# Side-chain replacements in an antibody Fv directed at an ArsR family regulator

The target was an ArsR family transcriptional regulator from Bacillota, possibly a single domain of it. The site lay mainly on its C-terminal helices and a short loop between them, a surface mixing hydrophobic and charged side chains.

Target sequence: MWRNIGGVSVKKTLAITKALADENRLRIIMMVKDREACVCQIVEVIGNAPSTVSKHLSILKAAGLLDSYKQGRWIYYHRPARPSTAVEMALNFVFDSLKDSEVIAQDRLVGKVVCEQDPEELTKWQRER

Starting Fv sequence: VH: QVQLQHSGGGLEQPGGSLRISCAASGFTISKSLISWVRQAPGKGLQWVSTITRRRGIQHYADSVRGRFTVSRDTSKNMVYLQMNSLRVEDTALYYCVKVFVYFLFWGQGTLVTVSS VL: DIQMTQSPATLSVSPGETVTLSCRASQSINNLLAWYRHKAGQAPMILVSGASNRASGAPARFSGSGYGTEFTLTITSLQSEDFAVYYCLQTDASSLTFGQGTKVEVK

Here is the predicted structure of the unmutated complex.
């Protein structure tokens, strides 16, 4: 006897798996595991163009894999405070799978100092170099 | 121009207390990652303490943890280092430092001498 | 914890020489490495940021290279003001990690 949970569950699960199917989106998830970051800070760590990073963040947010808030003109992204069960399991899979990754360790090293920078000052510096 | 001006150094006895401070101009302390660094006579540069930008989280080197307190006053655009239970080995030239990515912006330093 | 090891500890050279200083990190720090020149009684002066980018105001005779764990600073045609202590450092939000310094002194 099977319950029909396929429509909503399958669609929601598919959105999560599609969002995870990108190296840079996995790096962003790990970057915001323990801290919050805006686009310019993620750009400094990951290295993609600001528009590309914004698209990644939109995909991740739509899948529920991260949340954001606005402070002034800046949007800060962070791990969800109250993830669904499916999102929580997906995040734990990513965290556990990548905990010993050298790429992630390097990203987190850079992120420790970059995420403490004023977004206005960092963005200005990025444009001028 | 980013500038950091020190005050509050001097002579103190072991077990005593002293507060040193640093006034910022050309940038906002509450929007910045600020560290204290010291250099004892004949020694290299040693990190002492950091106060983070967003949450004002305080970090300390093991040699000063529990004795020193870093703080800031956003209305005066100042950062402070309160040094308690001073030891002779705390004798050094103390610098406040703005940390921006790989860049350090240094004050001129203030001398703290701890001797009997 | 990341450790920064500089070599040599002391370098005795004549003005006009070209010297190379080394810095090694205990684990990869990408390009999060800066070089500073420090004369006694003065604030340290930045020479190189991001491992290879000469800082504004730093003389053209300074150049840096490296990525990951191995970094070098090269000083061509050493001037009188270059007899000083040189530090490499890695920045972090919770601390600053300095190498122990390389003293460049006149032969």
């Amino acid at each position: 006897m099977w319950r029909n949970i396929g429509g909503v569950s399958v669609k929601k699960t598919l959105a999560i798996t599609k969002a995870l199917a990108d190296e840079n989106r996995l790096r962003i998830i790990m970057m915001v595991k323990d801290r919050e970051a805006c686009v310019c800070q993620i750009v400094e760590v990951i290295g993609n163009a600001p528009s590309t990073v914004s698209k990644h963040l939109s995909i991740l947010k739509a899948a529920g894999l991260l949340d954001s808030y606005k402070q002034g003109r800046w949007i800060y992204y962070h791990r969800p405070a109250r993830p669904s069960t499916a999102v929580e399991m997906a995040l734990n899979f990513v965290f556990d799978s990548l905990k010993d990754s050298e790429v992630i360790a390097q990203d987190r090293l850079v992120g420790k100092v970059v995420c403490e920078q004023d977004p206005e000052e960092l963005t200005k510096w990025q444009r001028e170099r | 121009q980013v500038q950091l001006q020190h005050s509050g150094g001097g002579l103190e006895q072991p077990g005593g207390s002293l507060r040193i401070s640093c006034a910022a101009s050309g940038f906002t302390i509450s929007k910045s990652l600020i560290s204290w660094v010291r250099q004892a006579p004949g020694k290299g540069l040693q990190w002492v303490s950091t106060i983070t930008r967003r949450r004002g989280i305080q970090h300390y080197a093991d040699s000063v943890r529990g004795r020193f307190t870093v703080s800031r006053d956003t209305s005066k655009n100042m950062v402070y280092l309160q040094m308690n239970s001073l030891r002779v080995e705390d004798t050094a030239l103390y610098y406040c430092v703005k940390v921006f990515v790989y860049f350090l912006f240094w004050g001129q330093g203030t001398l703290v001498t701890v001797s009997s | 914890d990341i450790q920064m090891t500089q070599s040599p500890a002391t370098l005795s050279v004549s003005p006009g020489e070209t010297v190379t200083l080394s810095c090694r990190a205990s684990q990869s720090i990408n390009n999060l490495l800066a070089w500073y020149r420090h004369k006694a009684g003065q604030a340290p002066m930045i020479l190189v940021s991001g491992a290879s980018n000469r800082a504004s105001g730093a003389p053209a005779r300074f150049s840096g290279s490296g990525y990951g764990t191995e970094f070098t600073l090269t000083i061509t045609s050493l001037q009188s003001e270059d007899f000083a202590v040189y530090y490499c450092l890695q920045t972090d939000a919770s601390s600053l990690t300095f190498g122990q310094g390389t003293k460049v002194e006149v032969k």

All structures and changes in binding described here were predicted by computation, and none was measured. Binder residues are marked HC (heavy chain) or LC (light chain), and unmarked residues belong to the target. Numbering is sequential along each chain rather than by an antibody scheme. Each design was made from, and compared with, the parent sequence, meaning the best one up to that point.

## 1. HC F100->W and HC Y102->F

With HC F100->W and HC Y102->F, predicted affinity fell steeply, and the parent sequence was kept. In CDR-H3, HC F100 had packed against Q117, E121, L122 and W125, while HC Y102 only grazed W125. The variant could not be placed reliably on the target. The larger indole may have fitted poorly, although the paired replacement left the cause open.

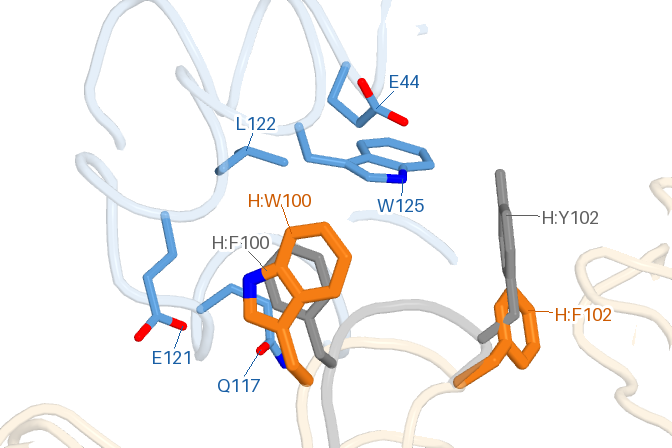
HC F100->W and HC Y102->F with target Q117, E121, L122 and W125; in close-ups, old side chains are gray, new ones orange and target residues blue. Only one of the repeated predictions is pictured each time, with dashes for its possible hydrogen bonds; a bond that most other predictions lack is treated as absent in the text.

## 2. LC I29->K and LC D92->S

The design carrying LC I29->K and LC D92->S came out behind in the prediction and was dropped. In CDR-L1, LC I29 had rested on L109, whereas the lysine lay against Q106, which LC N30 no longer packed against. The serine lost a faint contact with K112. Giving up a hydrophobic pairing with L109 was a plausible cost.

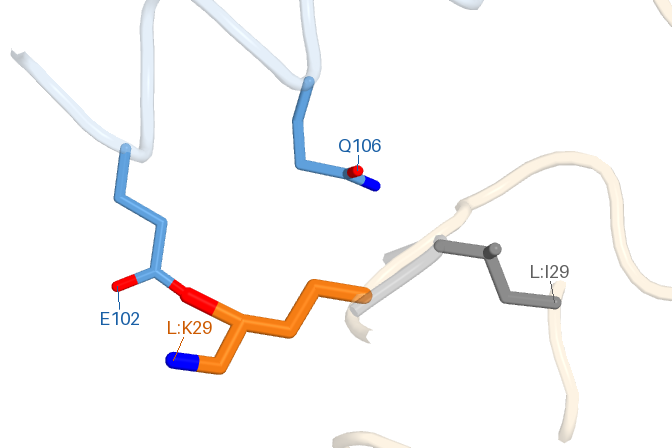
LC I29->K with target E102 and Q106, the old binder laid onto the new pose.

## 3. HC L33->F and HC K98->Y

Combining HC L33->F with HC K98->Y gave a design far inferior by the score, so neither was retained. HC L33 in CDR-H1 had packed against E116, and HC K98 in CDR-H3 had formed a salt bridge with E121. No dependable binding mode emerged. Tyrosine cannot supply that charge pair, and two new rings may also have crowded the loops.

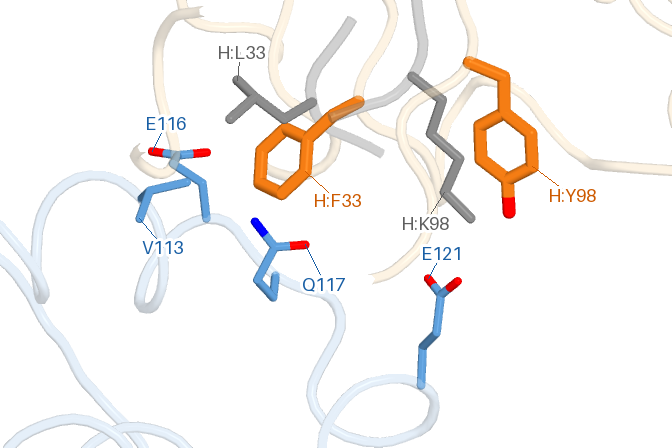
HC L33->F and HC K98->Y with target E116 and E121, the variant laid onto the earlier pose.

## 4. HC K98->P and HC F103->M

After HC K98->P and HC F103->M, predicted affinity dropped sharply, and the parent sequence stood. The replacements removed the lysine that paired with E121 and the ring that lay against W125, and the modelled placement became uncertain. Either loss could have mattered, as could the constraint that proline imposes at the base of CDR-H3.

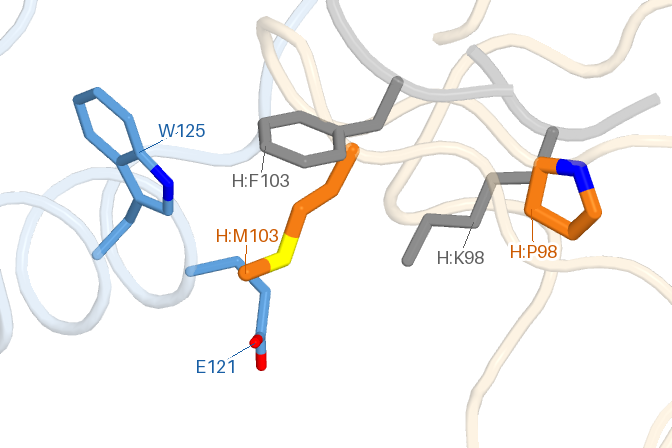
HC K98->P and HC F103->M with target E121 and W125.

## 5. HC V99->T and HC F100->Y

The pair HC V99->T and HC F100->Y came out far behind in the prediction and was discarded. HC V99 had only brushed Q117, while its neighbour HC F100 was closely engaged. Each replacement introduced a hydroxyl, and no convincing complex resulted. Burying such a group without a hydrogen-bond partner is costly, which offered one possible explanation.

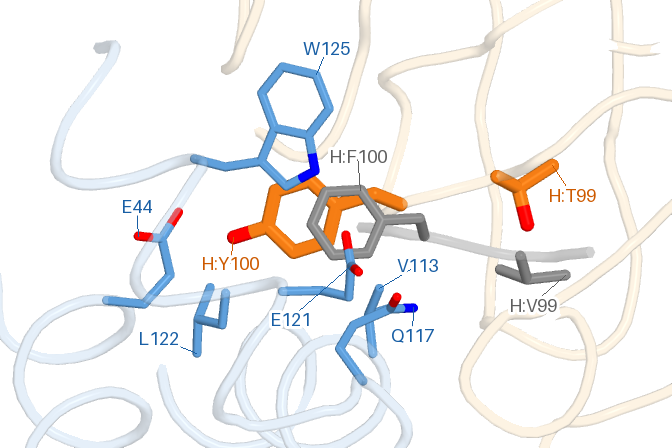
HC V99->T and HC F100->Y with target Q117, E121, L122 and W125.

## 6. HC R54->G and LC I29->L

Introducing HC R54->G and LC I29->L left predicted affinity essentially level, and the parent sequence stayed in place. In CDR-H2, HC R54 had made a salt bridge with E36, hydrogen bonds to Y69 and Q71, and contact with Y76. Glycine kept none of these, and LC L29 only skimmed L109. HC V101 gained packing on V113, while contacts around E116 were rearranged. The arginine's polar network thus appeared dispensable, perhaps because exposed polar groups are about as well satisfied by water.

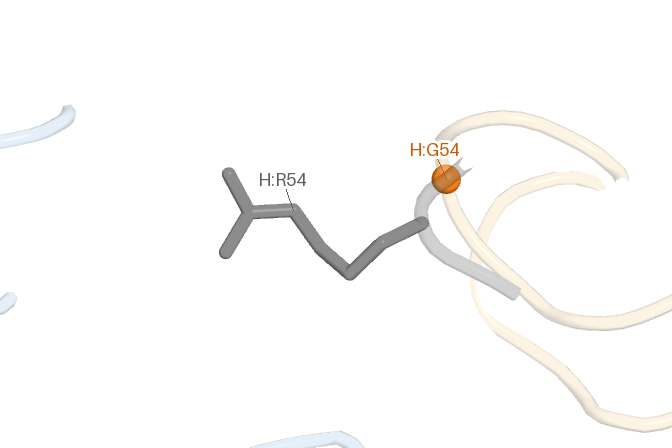
HC R54->G, the old binder laid onto the new pose, with no target residue near enough to draw.

## 7. HC R53->Q and HC V101->L

With HC R53->Q and HC V101->L, predicted affinity rose, and this design became the parent sequence. HC V101 had made only glancing contacts. The longer leucine packed against V114, Q117 and W125, and its backbone hydrogen-bonded to Q117. HC Q53 hydrogen-bonded to the E116 backbone but gave up the arginine's salt bridge with D118. Elsewhere, LC D92 gained a salt bridge with K112. Better hydrophobic filling by the leucine was a likely contributor, though it was not tested alone.

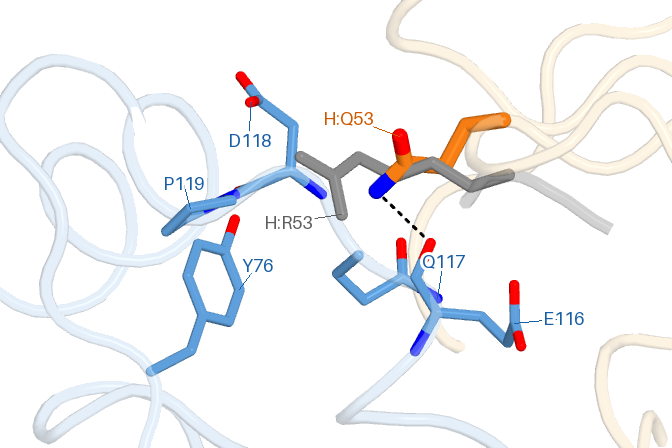
HC R53->Q with target E116, Q117 and D118.

## 8. HC Q53->R, HC R54->V and HC V99->I

The design with HC Q53->R, HC R54->V and HC V99->I was superior by the score, and all three were carried forward. The restored HC R53 hydrogen-bonded to the backbone of C115, E116 and Q117 and packed against D118. HC V54 traded the arginine's contacts with E36 and Y76 for packing and a backbone hydrogen bond at E116. HC I99, like the valine, scarcely reached Q117. HC L101 added L122 but lost its hydrogen bond. A closer grip by CDR-H2 around E116 may have accounted for the gain.

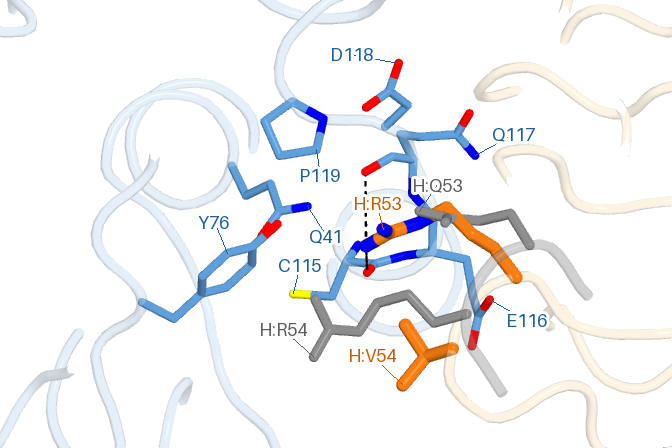
HC Q53->R and HC R54->V with target C115, E116, Q117 and D118.

## 9. HC Y102->T and LC T91->V

Together, HC Y102->T and LC T91->V came out ahead in the prediction and gave the next parent sequence. Neither residue at HC position 102 had a persistent target contact. In CDR-L3, LC V91 packed against V113, which the threonine had barely reached. LC L32 also engaged V113, LC N30 gained V110, and LC S28 hydrogen-bonded to Q106. Exchanging a hydroxyl for a methyl probably suited this nonpolar helix face, although an indirect effect from the HC replacement remained possible.

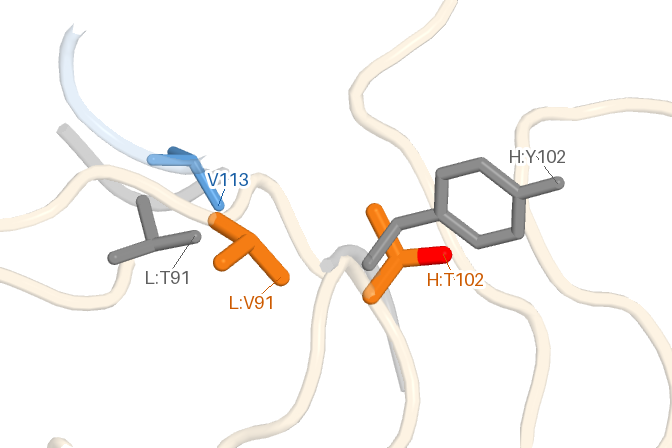
LC T91->V and HC Y102->T with target V113.

## 10. HC F100->G, LC L32->V and LC D92->E

The replacements HC F100->G, LC L32->V and LC D92->E caused a large fall in predicted affinity and were not kept. Glycine removed the ring beside L122 and W125, valine shortened the side chain that had spanned L109, V110 and V113, and glutamate lengthened the partner of K112. With three contact points disturbed at once, the model found no well-defined complex.

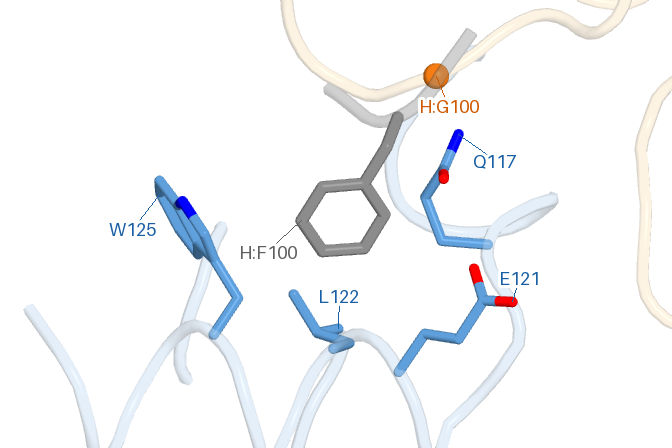
HC F100->G with target Q117, E121, L122 and W125.

## 11. HC F100->L and LC L32->H

A design bearing HC F100->L and LC L32->H was inferior by the score and was set aside. HC L100 held Q117 and W125 but not E121 or L122, and HC L101 exchanged contact with W125 for E44. LC H32 kept V110 while losing L109 and V113. The smaller leucine and more polar histidine each appeared to cover its hydrophobic patch less fully.

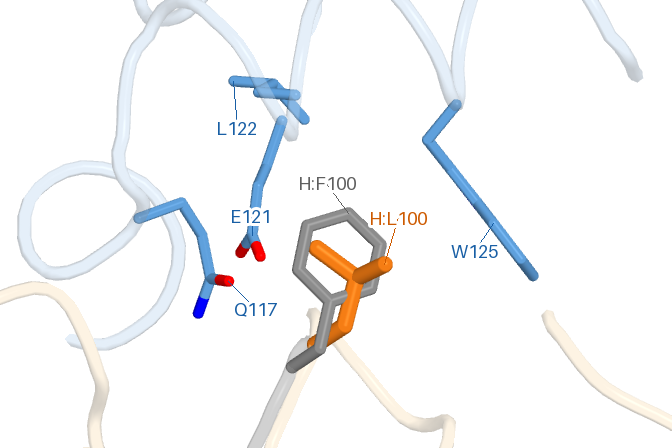
HC F100->L with target Q117, E121, L122 and W125.

## 12. HC K31->A, HC R53->D and LC S28->D

With HC K31->A, HC R53->D and LC S28->D, the design came out far behind in the prediction, leaving the parent sequence unchanged. HC A31 still touched D118. However, HC D53 lost the arginine's contacts and placed a negative charge near E116, and HC V54 lost its hydrogen bond there. LC D28 kept the bond to Q106 but sat close to E102. Repulsion from this acidic surface was a reasonable explanation.

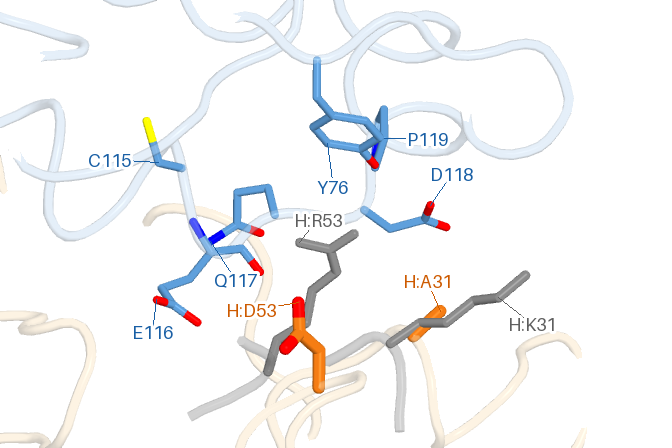
HC R53->D and HC K31->A with target E116, Q117 and D118.

## 13. HC T52->Y and HC F100->T

When HC T52->Y was paired with HC F100->T, predicted affinity fell heavily, and both were abandoned. HC T52 had packed against E116, where a tyrosine may have been too bulky. The small, polar threonine was unlikely to fill the space left by HC F100. The variant's position on the target was too uncertain to check either idea.

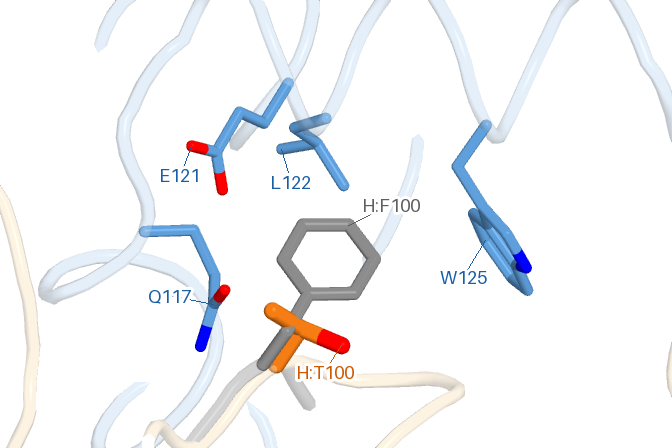
HC F100->T with target Q117, E121, L122 and W125.

## 14. HC L101->V and LC A93->F

The combination of HC L101->V and LC A93->F proved inferior by the score and was not adopted. The valine retained W125 but lost V114, Q117 and L122. LC F93 in CDR-L3 added V113 to the alanine's contact with K112, yet this evidently did not compensate. The result agreed with the suggestion from design 7 that leucine's extra reach was useful.

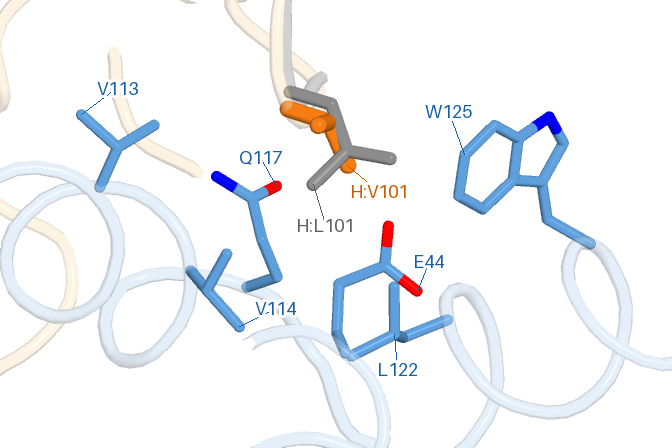
HC L101->V with target V114, Q117, L122 and W125.

## 15. HC K31->T and LC A93->R

Predicted affinity fell with HC K31->T and LC A93->R, and the parent sequence remained. HC T31 packed against D118 as the lysine had, but without a positive charge. LC R93 contacted K112 and E116 while approaching the similarly charged R35. Either change could have made the electrostatics less favorable.

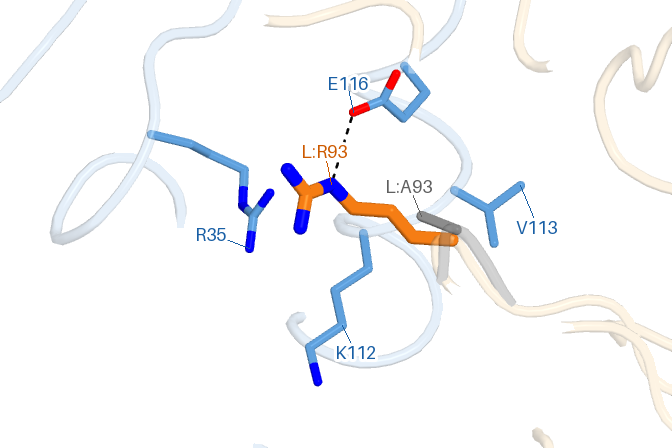
LC A93->R with target R35, K112 and E116.

## 16. HC V54->I, HC I99->V and HC L101->T

The design combining HC V54->I, HC I99->V and HC L101->T came out behind in the prediction and went no further. HC I54 kept the backbone hydrogen bond to E116 but lost the packing, and HC position 99 remained peripheral. HC T101 touched only W125, as valine had in design 14. Short, beta-branched side chains seemed unable to reach across to V114 and L122.

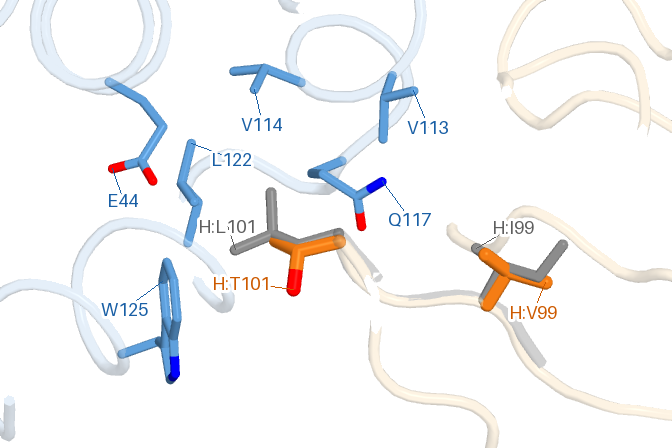
HC L101->T and HC I99->V with target V114, Q117, L122 and W125.

## 17. HC F100->R, LC S28->L and LC L32->A

Making HC F100->R, LC S28->L and LC L32->A produced a design far inferior by the score, and it was not retained. HC R100 kept only W125, with which HC F103 lost contact. LC L28 gave up the hydrogen bond to Q106, and LC A32 made no lasting contact. Reduced packing on both helices probably drove the decline.

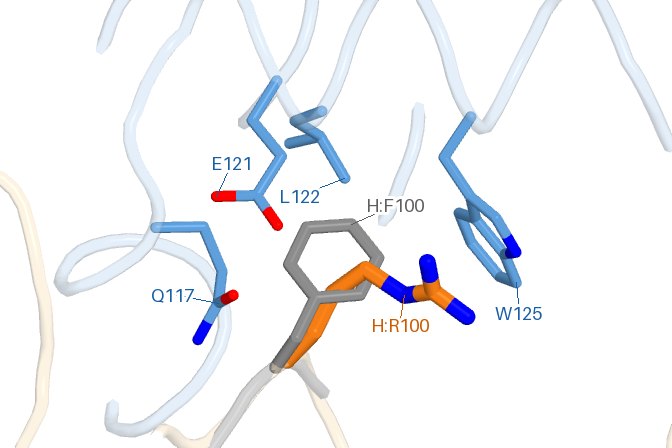
HC F100->R with target Q117, E121, L122 and W125.

## What the predictions favored at this site

Design 9 was the best overall, with a confidently modelled interface and predicted affinity far above the start. It differed from the starting Fv by HC R54->V, HC V99->I, HC V101->L, HC Y102->T and LC T91->V.

Final Fv sequence: VH: QVQLQHSGGGLEQPGGSLRISCAASGFTISKSLISWVRQAPGKGLQWVSTITRVRGIQHYADSVRGRFTVSRDTSKNMVYLQMNSLRVEDTALYYCVKIFLTFLFWGQGTLVTVSS VL: DIQMTQSPATLSVSPGETVTLSCRASQSINNLLAWYRHKAGQAPMILVSGASNRASGAPARFSGSGYGTEFTLTITSLQSEDFAVYYCLQVDASSLTFGQGTKVEVK

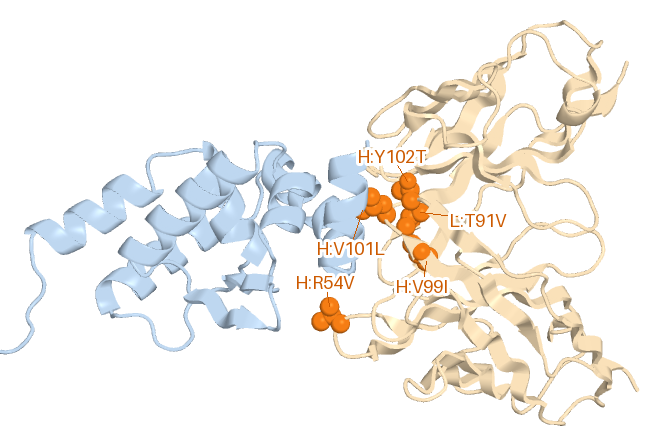
The final complex, with the target pale blue, the binder pale orange and side chains that differ from the start as orange spheres.

Because replacements were always made in groups, preferences at single positions remained inferences. The predictions favored hydrophobic coverage of two patches. Around V114, L122 and W125, this meant phenylalanine at HC 100, leucine at HC 101 and the ring of HC F103. Along L109, V110 and V113, it meant the aliphatic LC L32 and LC V91.

Polar contacts framed these patches. HC R53 and HC V54 hydrogen-bonded to E116 through their backbones, HC K98 paired with E121, LC D92 paired with K112, and LC S28 and LC N30 hydrogen-bonded to Q106.

The predictions disfavored every design that replaced HC F100, whether with a larger, smaller or more polar residue, and every one that removed HC K98 or LC L32. They also argued against shortening HC L101, placing acidic side chains near E116 or E102, and bringing a positive charge close to R35.